A phenylalanine on one of the target's β-strands sits among several side chains of the starting binder. The target is a DUF4352 domain-containing protein from Mucilaginibacter, and its partner is a 71-residue minibinder.

Target sequence: MKASFLITLLAACLLACNSPQNATTTPDEVNGPPFQKISFKGGLKGIKCTHMADKYDEWRGQYKVQAMIVHTGHRRYKYMQLNASYLNASGKEVAQSVGGPGYELMPGDSALIETGWLFTSKDSLPNKVVLTVSNF

Starting binder: RREDYDSPFIRGATYIGEDGPYLLYRKRDGDRSYLRVYDPDEDGASIIPVPYDASDDEVADSFRAMRARFQ

Predicted complex (target, then binder):
């Protein structure tokens, strides 16, 4: 069940490894799954997420999340939206953000979608991020 | 003016001002109130809870002060 995310991420690291053998530089296989802080709960039929990452933009003071969204279904979603919910240590939502691909994501296509919580202190980053998708 | 943007991220929200590239909108939902910080270049928004009874000017000024900390 959840093992498919972990196995897929680990397998992608192993399968995509062009680097020789420097074990200390293998990006994700030692540090565990990148999904522990960020989870994808879906929300639209046929819409999957194959990769999630975060970054902190110190210049803008913005905590950002990225998701590779893949349309494996058949439905047309004209106004697809990625929603992020940012939770603190108590599990309370302290902010939200939304973003989209800016175009209709057709069946068979994928898009890297980024959204972010503006002006977040580096010392006050969220403890958990929950991603969903919706269509308007 | 700025209300001419047609984006689902600001639909149903009221324009209350701007600061640099960011357009500021407010949306009340039941007994909750949110500032939507819309970035038209990225077509995305941050949604920040704000006090229900704060005036629109207080909300916008609070965002401007917060953004100024990072410049």
């Amino acid at each position: 069940m959840k093992a498919s995310f972990l196995i897929t991420l680990l397998a992608a690291c192993l399968l995509a490894c062009n680097s020789p053998q420097n074990a200390t530089t293998t990006p994700d296989e030692v540090n565990g799954p990148p999904f522990q802080k960020i989870s994808f709960k879906g929300g639209l039929k046929g819409i999957k997420c194959t990769h999630m990452a975060d970054k902190y933009d110190e210049w803008r003071g913005q905590y950002k999340v990225q998701a590779m969204i893949v349309h494996t279904g058949h439905r047309r979603y004209k106004y697809m939206q990625l929603n992020a919910s940012y939770l603190n240590a108590s599990g309370k939502e302290v902010a939200q953000s939304v973003g989209g691909p800016g175009y209709e994501l057709m069946p068979g296509d994928s898009a890297l979608i980024e959204t972010g919580w503006l002006f977040t202190s580096k010392d006050s980053l969220p403890n958990k991020v929950v991603l969903t998708v919706s269509n308007f | 003016r700025r209300e001419d943007y047609d984006s689902p991220f600001i639909r149903g929200a009221t324009y209350i001002g701007e600061d640099g590239p960011y357009l500021l909108y407010r949306k009340r939902d039941g007994d909750r109130s949110y500032l939507r910080v819309y970035d038209p270049d990225e077509d995305g928004a941050s949604i920040i809870p704000v006090p229900y009874d704060a005036s629109d000017d207080e909300v916008a000024d609070s965002f401007r002060a917060m953004r100024a900390r990072f410049q």

That phenylalanine, Phe119, meets binder Tyr22, Phe63, Met66 and Arg67. Nearby, the binder's fourth strand pairs with a target strand, with backbone hydrogen bonds from Ala45 and Ile47 to target Val98 and Gln96. All structures and binding effects here are computed rather than measured. Each design is compared with the baseline, the best binder so far.

The first design carries F70Y, which, from what the model says, likely diminishes binding. Phe70, in the binder's terminal loop, rests against target Gly61 and Phe119. Tyrosine adds only a hydroxyl, which may be awkward to accommodate, but the variant cannot be placed reliably enough to tell.

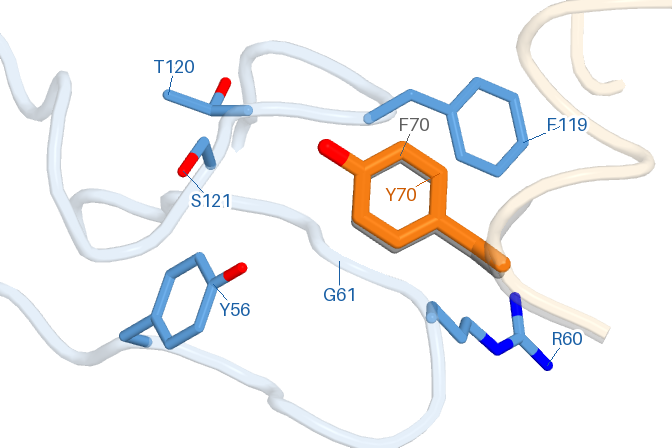
F70Y overlaid on the earlier pose, with the old side chain gray, the new one orange, and target residues including Gly61 and Phe119 blue. The close-ups each come from a single predicted structure, whose polar contacts are dashed; the text counts only contacts that most of the models share.

If the binder takes F70H instead, it is expected to bind less strongly. Histidine offers the same surface a smaller, more polar ring. Its placement is also uncertain, though the two designs together suggest that added polarity is unwelcome here.

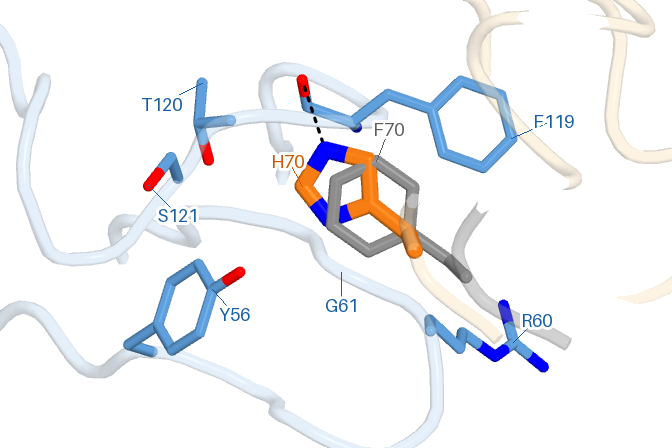
F70H near target Arg60, Gly61 and Phe119.

Predicted affinity following P49S turns out lower. Pro49, on the binder's fourth strand, only grazes target Val94 and Ala95, and the variant has no dependable pose. Proline restricts the backbone, so its value may lie in shaping the binder. The starting design remains the baseline.

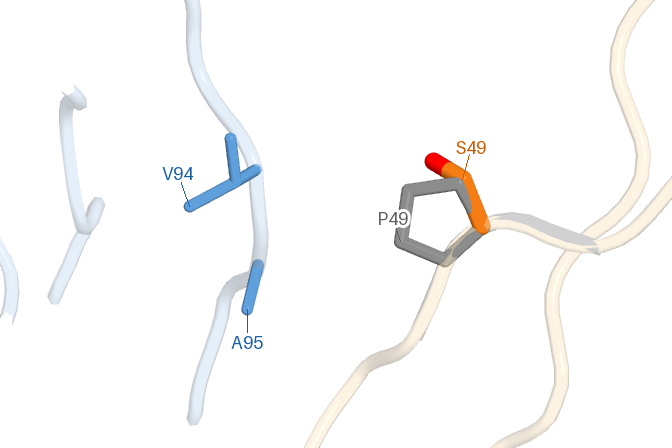
P49S overlaid on the earlier pose, beside target Val94 and Ala95.

The pair F9Y and R67L is a predicted improvement on the baseline. Binder Tyr9 keeps its loop against target Gln81, Val98 and Gly99 and adds a hydrogen bond to the Gly100 backbone. On the helix, Leu67 touches Phe119 as arginine did. Elsewhere, binder Asp39 and Glu42 gain contact with target Trp117, and binder Ser46 with Phe119. The new hydrogen bond plausibly helps, but neither mutation can be credited alone. Both carry forward.

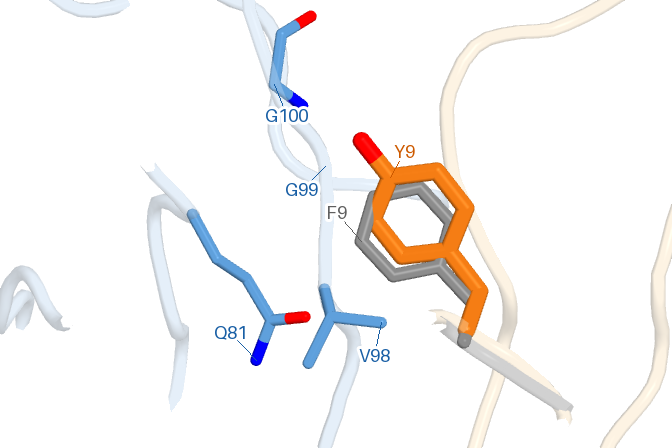
F9Y with target Gln81, Val98, Gly99 and Gly100, the old binder overlaid on the new pose.

According to the model, I47L with E58D likely weakens binding. Binder Leu47 preserves the strand pairing and the contacts with target Gln96 and Val98, while helix position 58 has no lasting contact either way. However, binder Tyr22 and Val37 move from target Phe119 to Leu118, and Tyr22 also leaves Trp117. That loss of aromatic packing may be the cost.

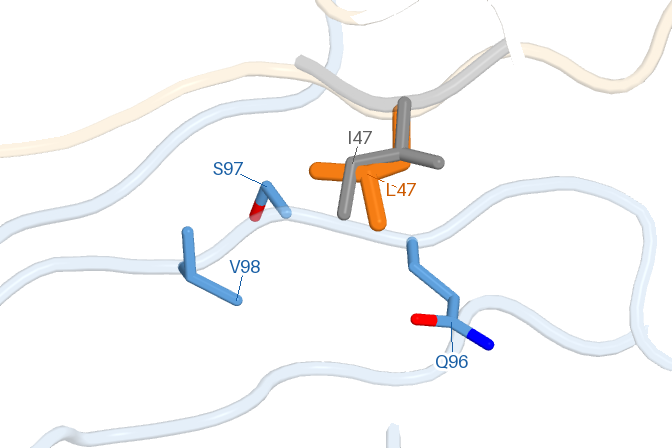
I47L beside target Gln96, Ser97 and Val98.

Given A45E and F70Y, the binder is expected to bind far less strongly. In the baseline, binder Ala45 pairs with target Val98, and Phe70 now lies against target Arg60, Gly61, Thr120 and Ser121. A charge beside nonpolar Val98 could compound the tyrosine penalty seen earlier, though there is no trustworthy structure to show it.

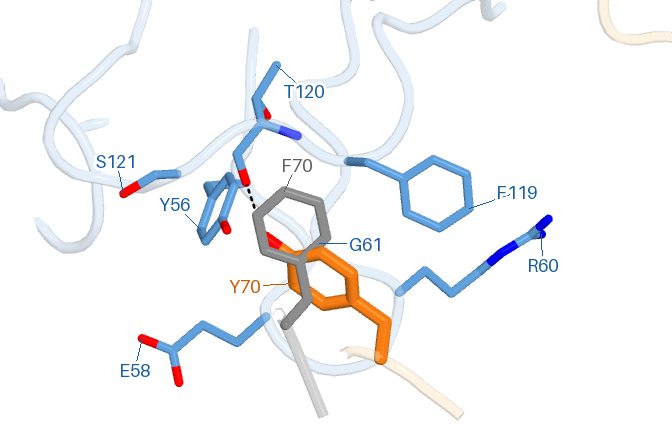
F70Y among target Arg60, Gly61, Thr120 and Ser121.

Computed affinity after Y9F and S62L comes out lower. Binder Phe9 keeps the ring's packing but loses the bond to target Gly100, and helix position 62 makes no consistent contact before or after. Some packing on target Trp117 and Phe119 also disappears. This fits a useful tyrosine hydroxyl, although S62L may share the blame.

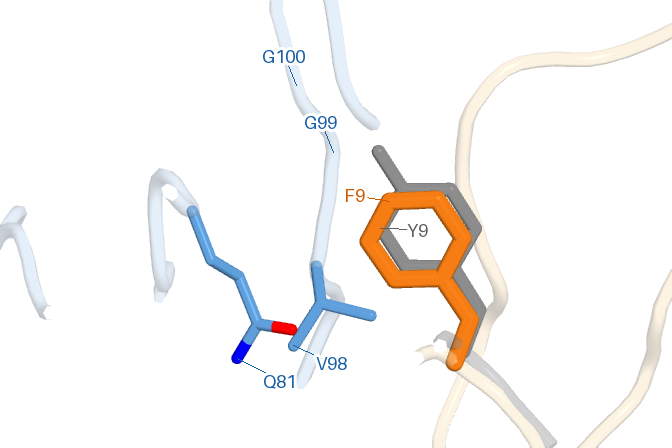
Y9F beside target Gln81, Val98, Gly99 and Gly100.

F63L registers as a large predicted regression from the baseline. Phe63 reaches from the binder's helix to target Phe119, and with leucine the model cannot settle on a complex. Since leucine is also hydrophobic, the ring's size or flat face probably matters.

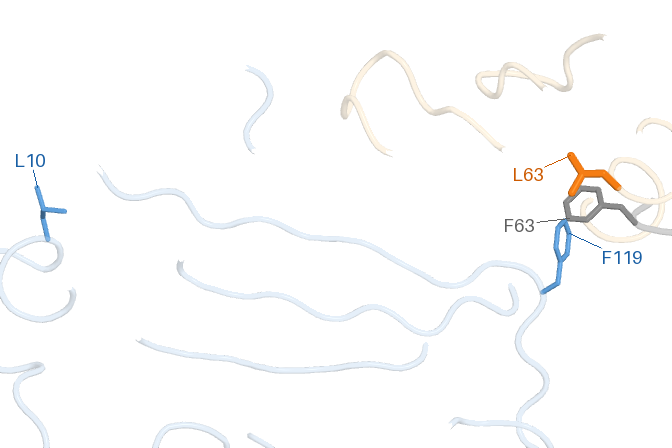
F63L with target Leu10 and Phe119.

The model indicates that S46D likely diminishes binding sharply. Binder Ser46, on the fourth strand, hydrogen-bonds to the backbone of target Trp117 and nestles against that residue and Phe119. Aspartate's side chain normally cannot donate a hydrogen bond, and its charge is costly to bury. Either could explain the result, but the variant's pose is uncertain.

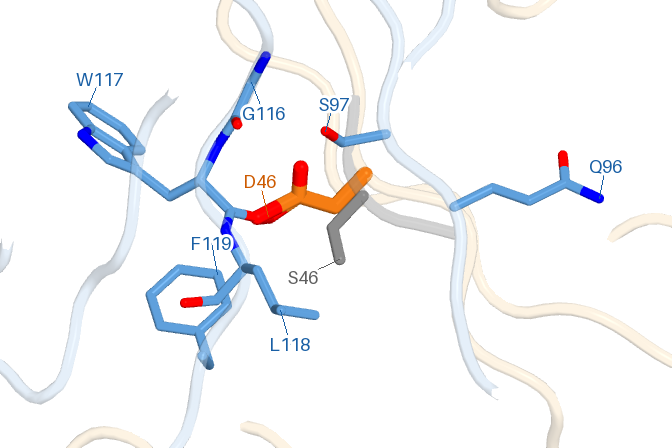
S46D near target Gly116, Trp117, Leu118 and Phe119.

With G44N, the binder is predicted to bind more strongly. Gly44, also on the fourth strand, only brushes the target. Asparagine hydrogen-bonds to the backbone of target Glu114 and Thr115 and fits against Thr115 and Gly116. Binder Asp39 and Glu42 release Trp117, and Asp43 loses its backbone bond to target Gly100, but an amide that satisfies exposed backbone apparently outweighs these losses. G44N joins the baseline.

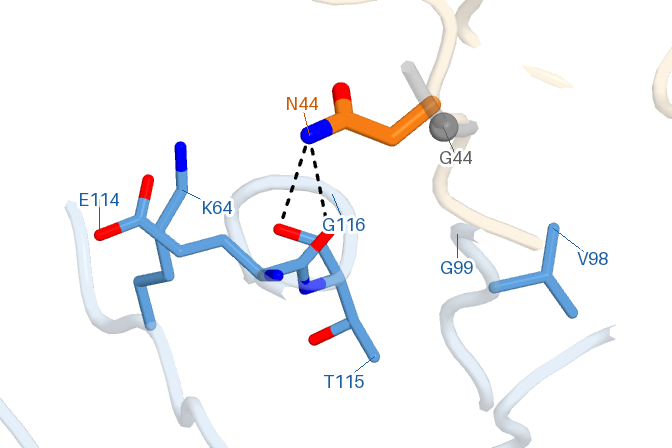
G44N beside target Glu114, Thr115 and Gly116.

Modelled affinity following Y9N turns out far lower. Binder Tyr9 by now bonds to the backbone of both target Gly99 and Gly100 while covering Gln81 and Val98. Asparagine retains only the Val98 contact, and the binder shifts. A short polar side chain seems unable to replace the ring's surface and reach.

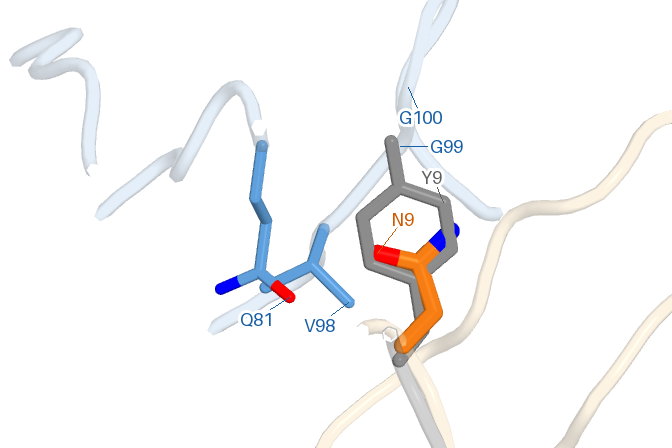
Y9N with target Gln81, Val98, Gly99 and Gly100, the old binder overlaid on the new pose.

Together, F63V and L67M mark a predicted step back. On the binder's helix, Met67 still touches target Phe119, whereas Val63 loses steady contact. This agrees with a preference for a ring at 63, although the two mutations are not separated here.

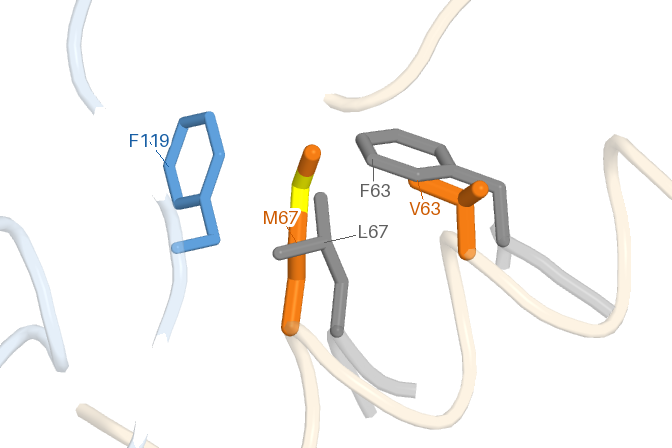
F63V and L67M around target Phe119.

From what the model says, Y22W likely enhances binding. Tyr22, on the binder's second strand, contacts target Trp117 and Phe119 and hydrogen-bonds to Gln62. Tryptophan gives up that bond and keeps both aromatic partners, so its broader ring presumably packs well enough to compensate. The baseline takes on Y22W.

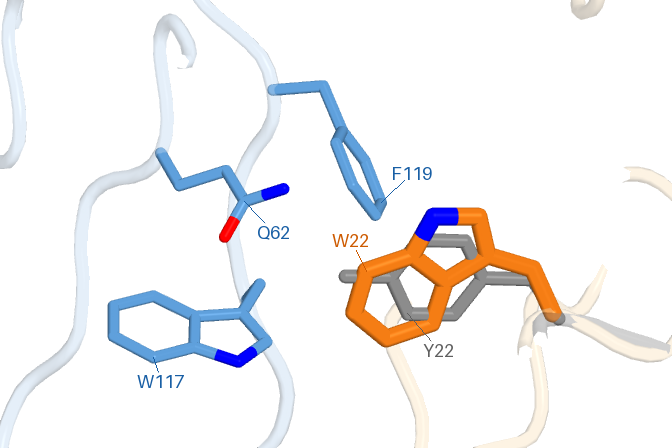
Y22W with target Gln62, Trp117 and Phe119.

If this binder receives L67R and Q71N, it is expected to bind more strongly. The restored Arg67 touches target Phe119, as leucine did. At the binder's tip, Asn71 keeps the backbone-to-backbone bond with target Trp59 and trades another hydrogen bond for packing against it, while Phe70 leaves target Thr120. A snugger tip or an attraction between arginine's charge and the Phe119 ring could help, but the contacts do not decide between them. Both mutations are kept.

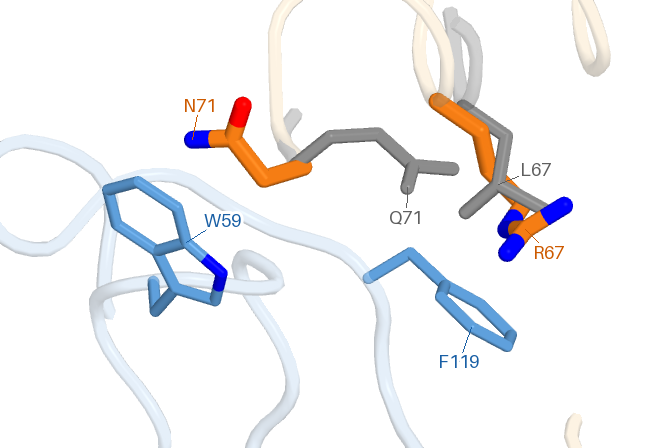
L67R and Q71N with target Phe119 and Trp59.

Predicted affinity after F70R and N71R is far lower. Binder Arg70 abandons target Arg60 and Gly61, lying against Thr120 and Ser121 and hydrogen-bonding to the latter. Arg71 loses the backbone bond and scarcely reaches target Trp59. Even a new salt bridge from binder Glu42 to target Lys64 does not compensate. Added positive charge near Arg60 may be dislodging the loop.

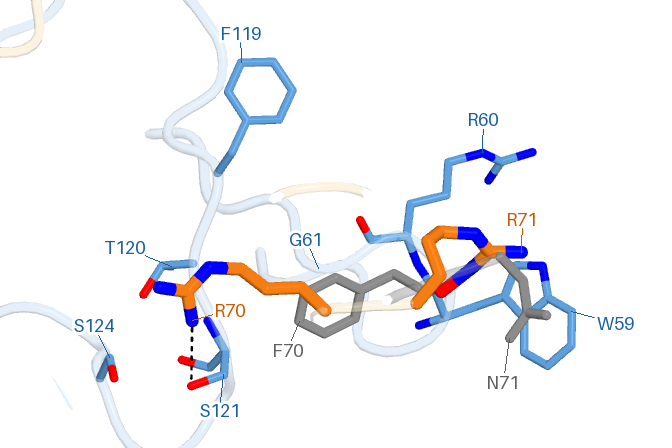
F70R and N71R near target Trp59, Arg60, Thr120 and Ser121.

D43Q is a computed regression from the baseline. On the binder's fourth strand, aspartate skims target Gly99 and glutamine skims Gly99 and Gly100, while binder Trp22 gains contact with target Gln62. These small changes do not explain the result, and Asp43 stays.

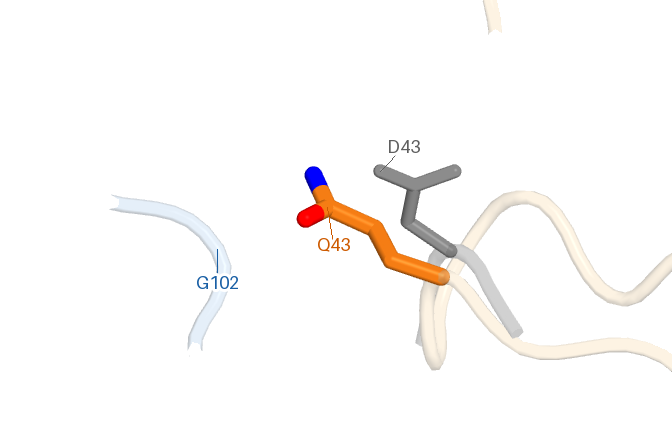
D43Q near target Gly102, the old binder overlaid on the new pose.

The best design is therefore the one reached with L67R and Q71N. With position 67 back to arginine, it differs from the start by F9Y, Y22W, G44N and Q71N, and it is predicted to bind far better.

Final binder: RREDYDSPYIRGATYIGEDGPWLLYRKRDGDRSYLRVYDPDEDNASIIPVPYDASDDEVADSFRAMRARFN

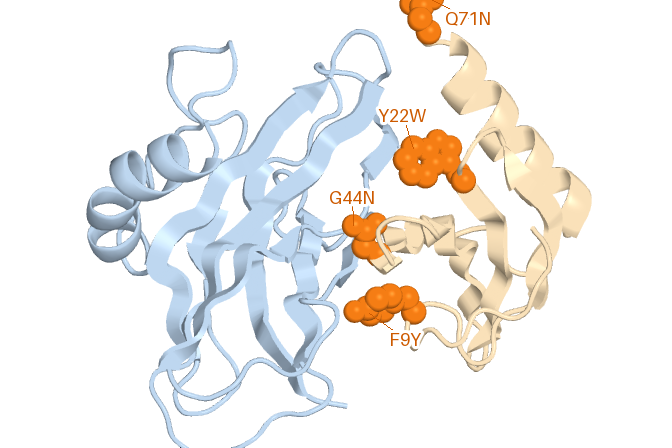
The final complex, with the target pale blue, the binder pale orange, and side chains that differ from the start as orange spheres.

The predictions favor a binder that surrounds target Phe119, using tryptophan at 22 and phenylalanine at 63, supported by Val37, Met66 and Arg67. They also favor a paired strand, with Ala45 and Ile47 facing target Val98 and Gln96. Neutral hydrogen-bonding side chains suit the target's exposed backbone: asparagine at binder position 44, serine at 46, and tyrosine at 9, where the ring supplies packing too. At the binder's end, Phe70 and Asn71 hold the stretch from target Trp59 to Gly61.

The same predictions argue against shrinking the rings at 9 or 63, putting aspartate at 46, making position 70 more polar, or exchanging Pro49 for serine or Asp43 for glutamine. Glutamate at 45, leucine at 47 and arginine at 71 also warrant caution, though each appears only alongside another mutation.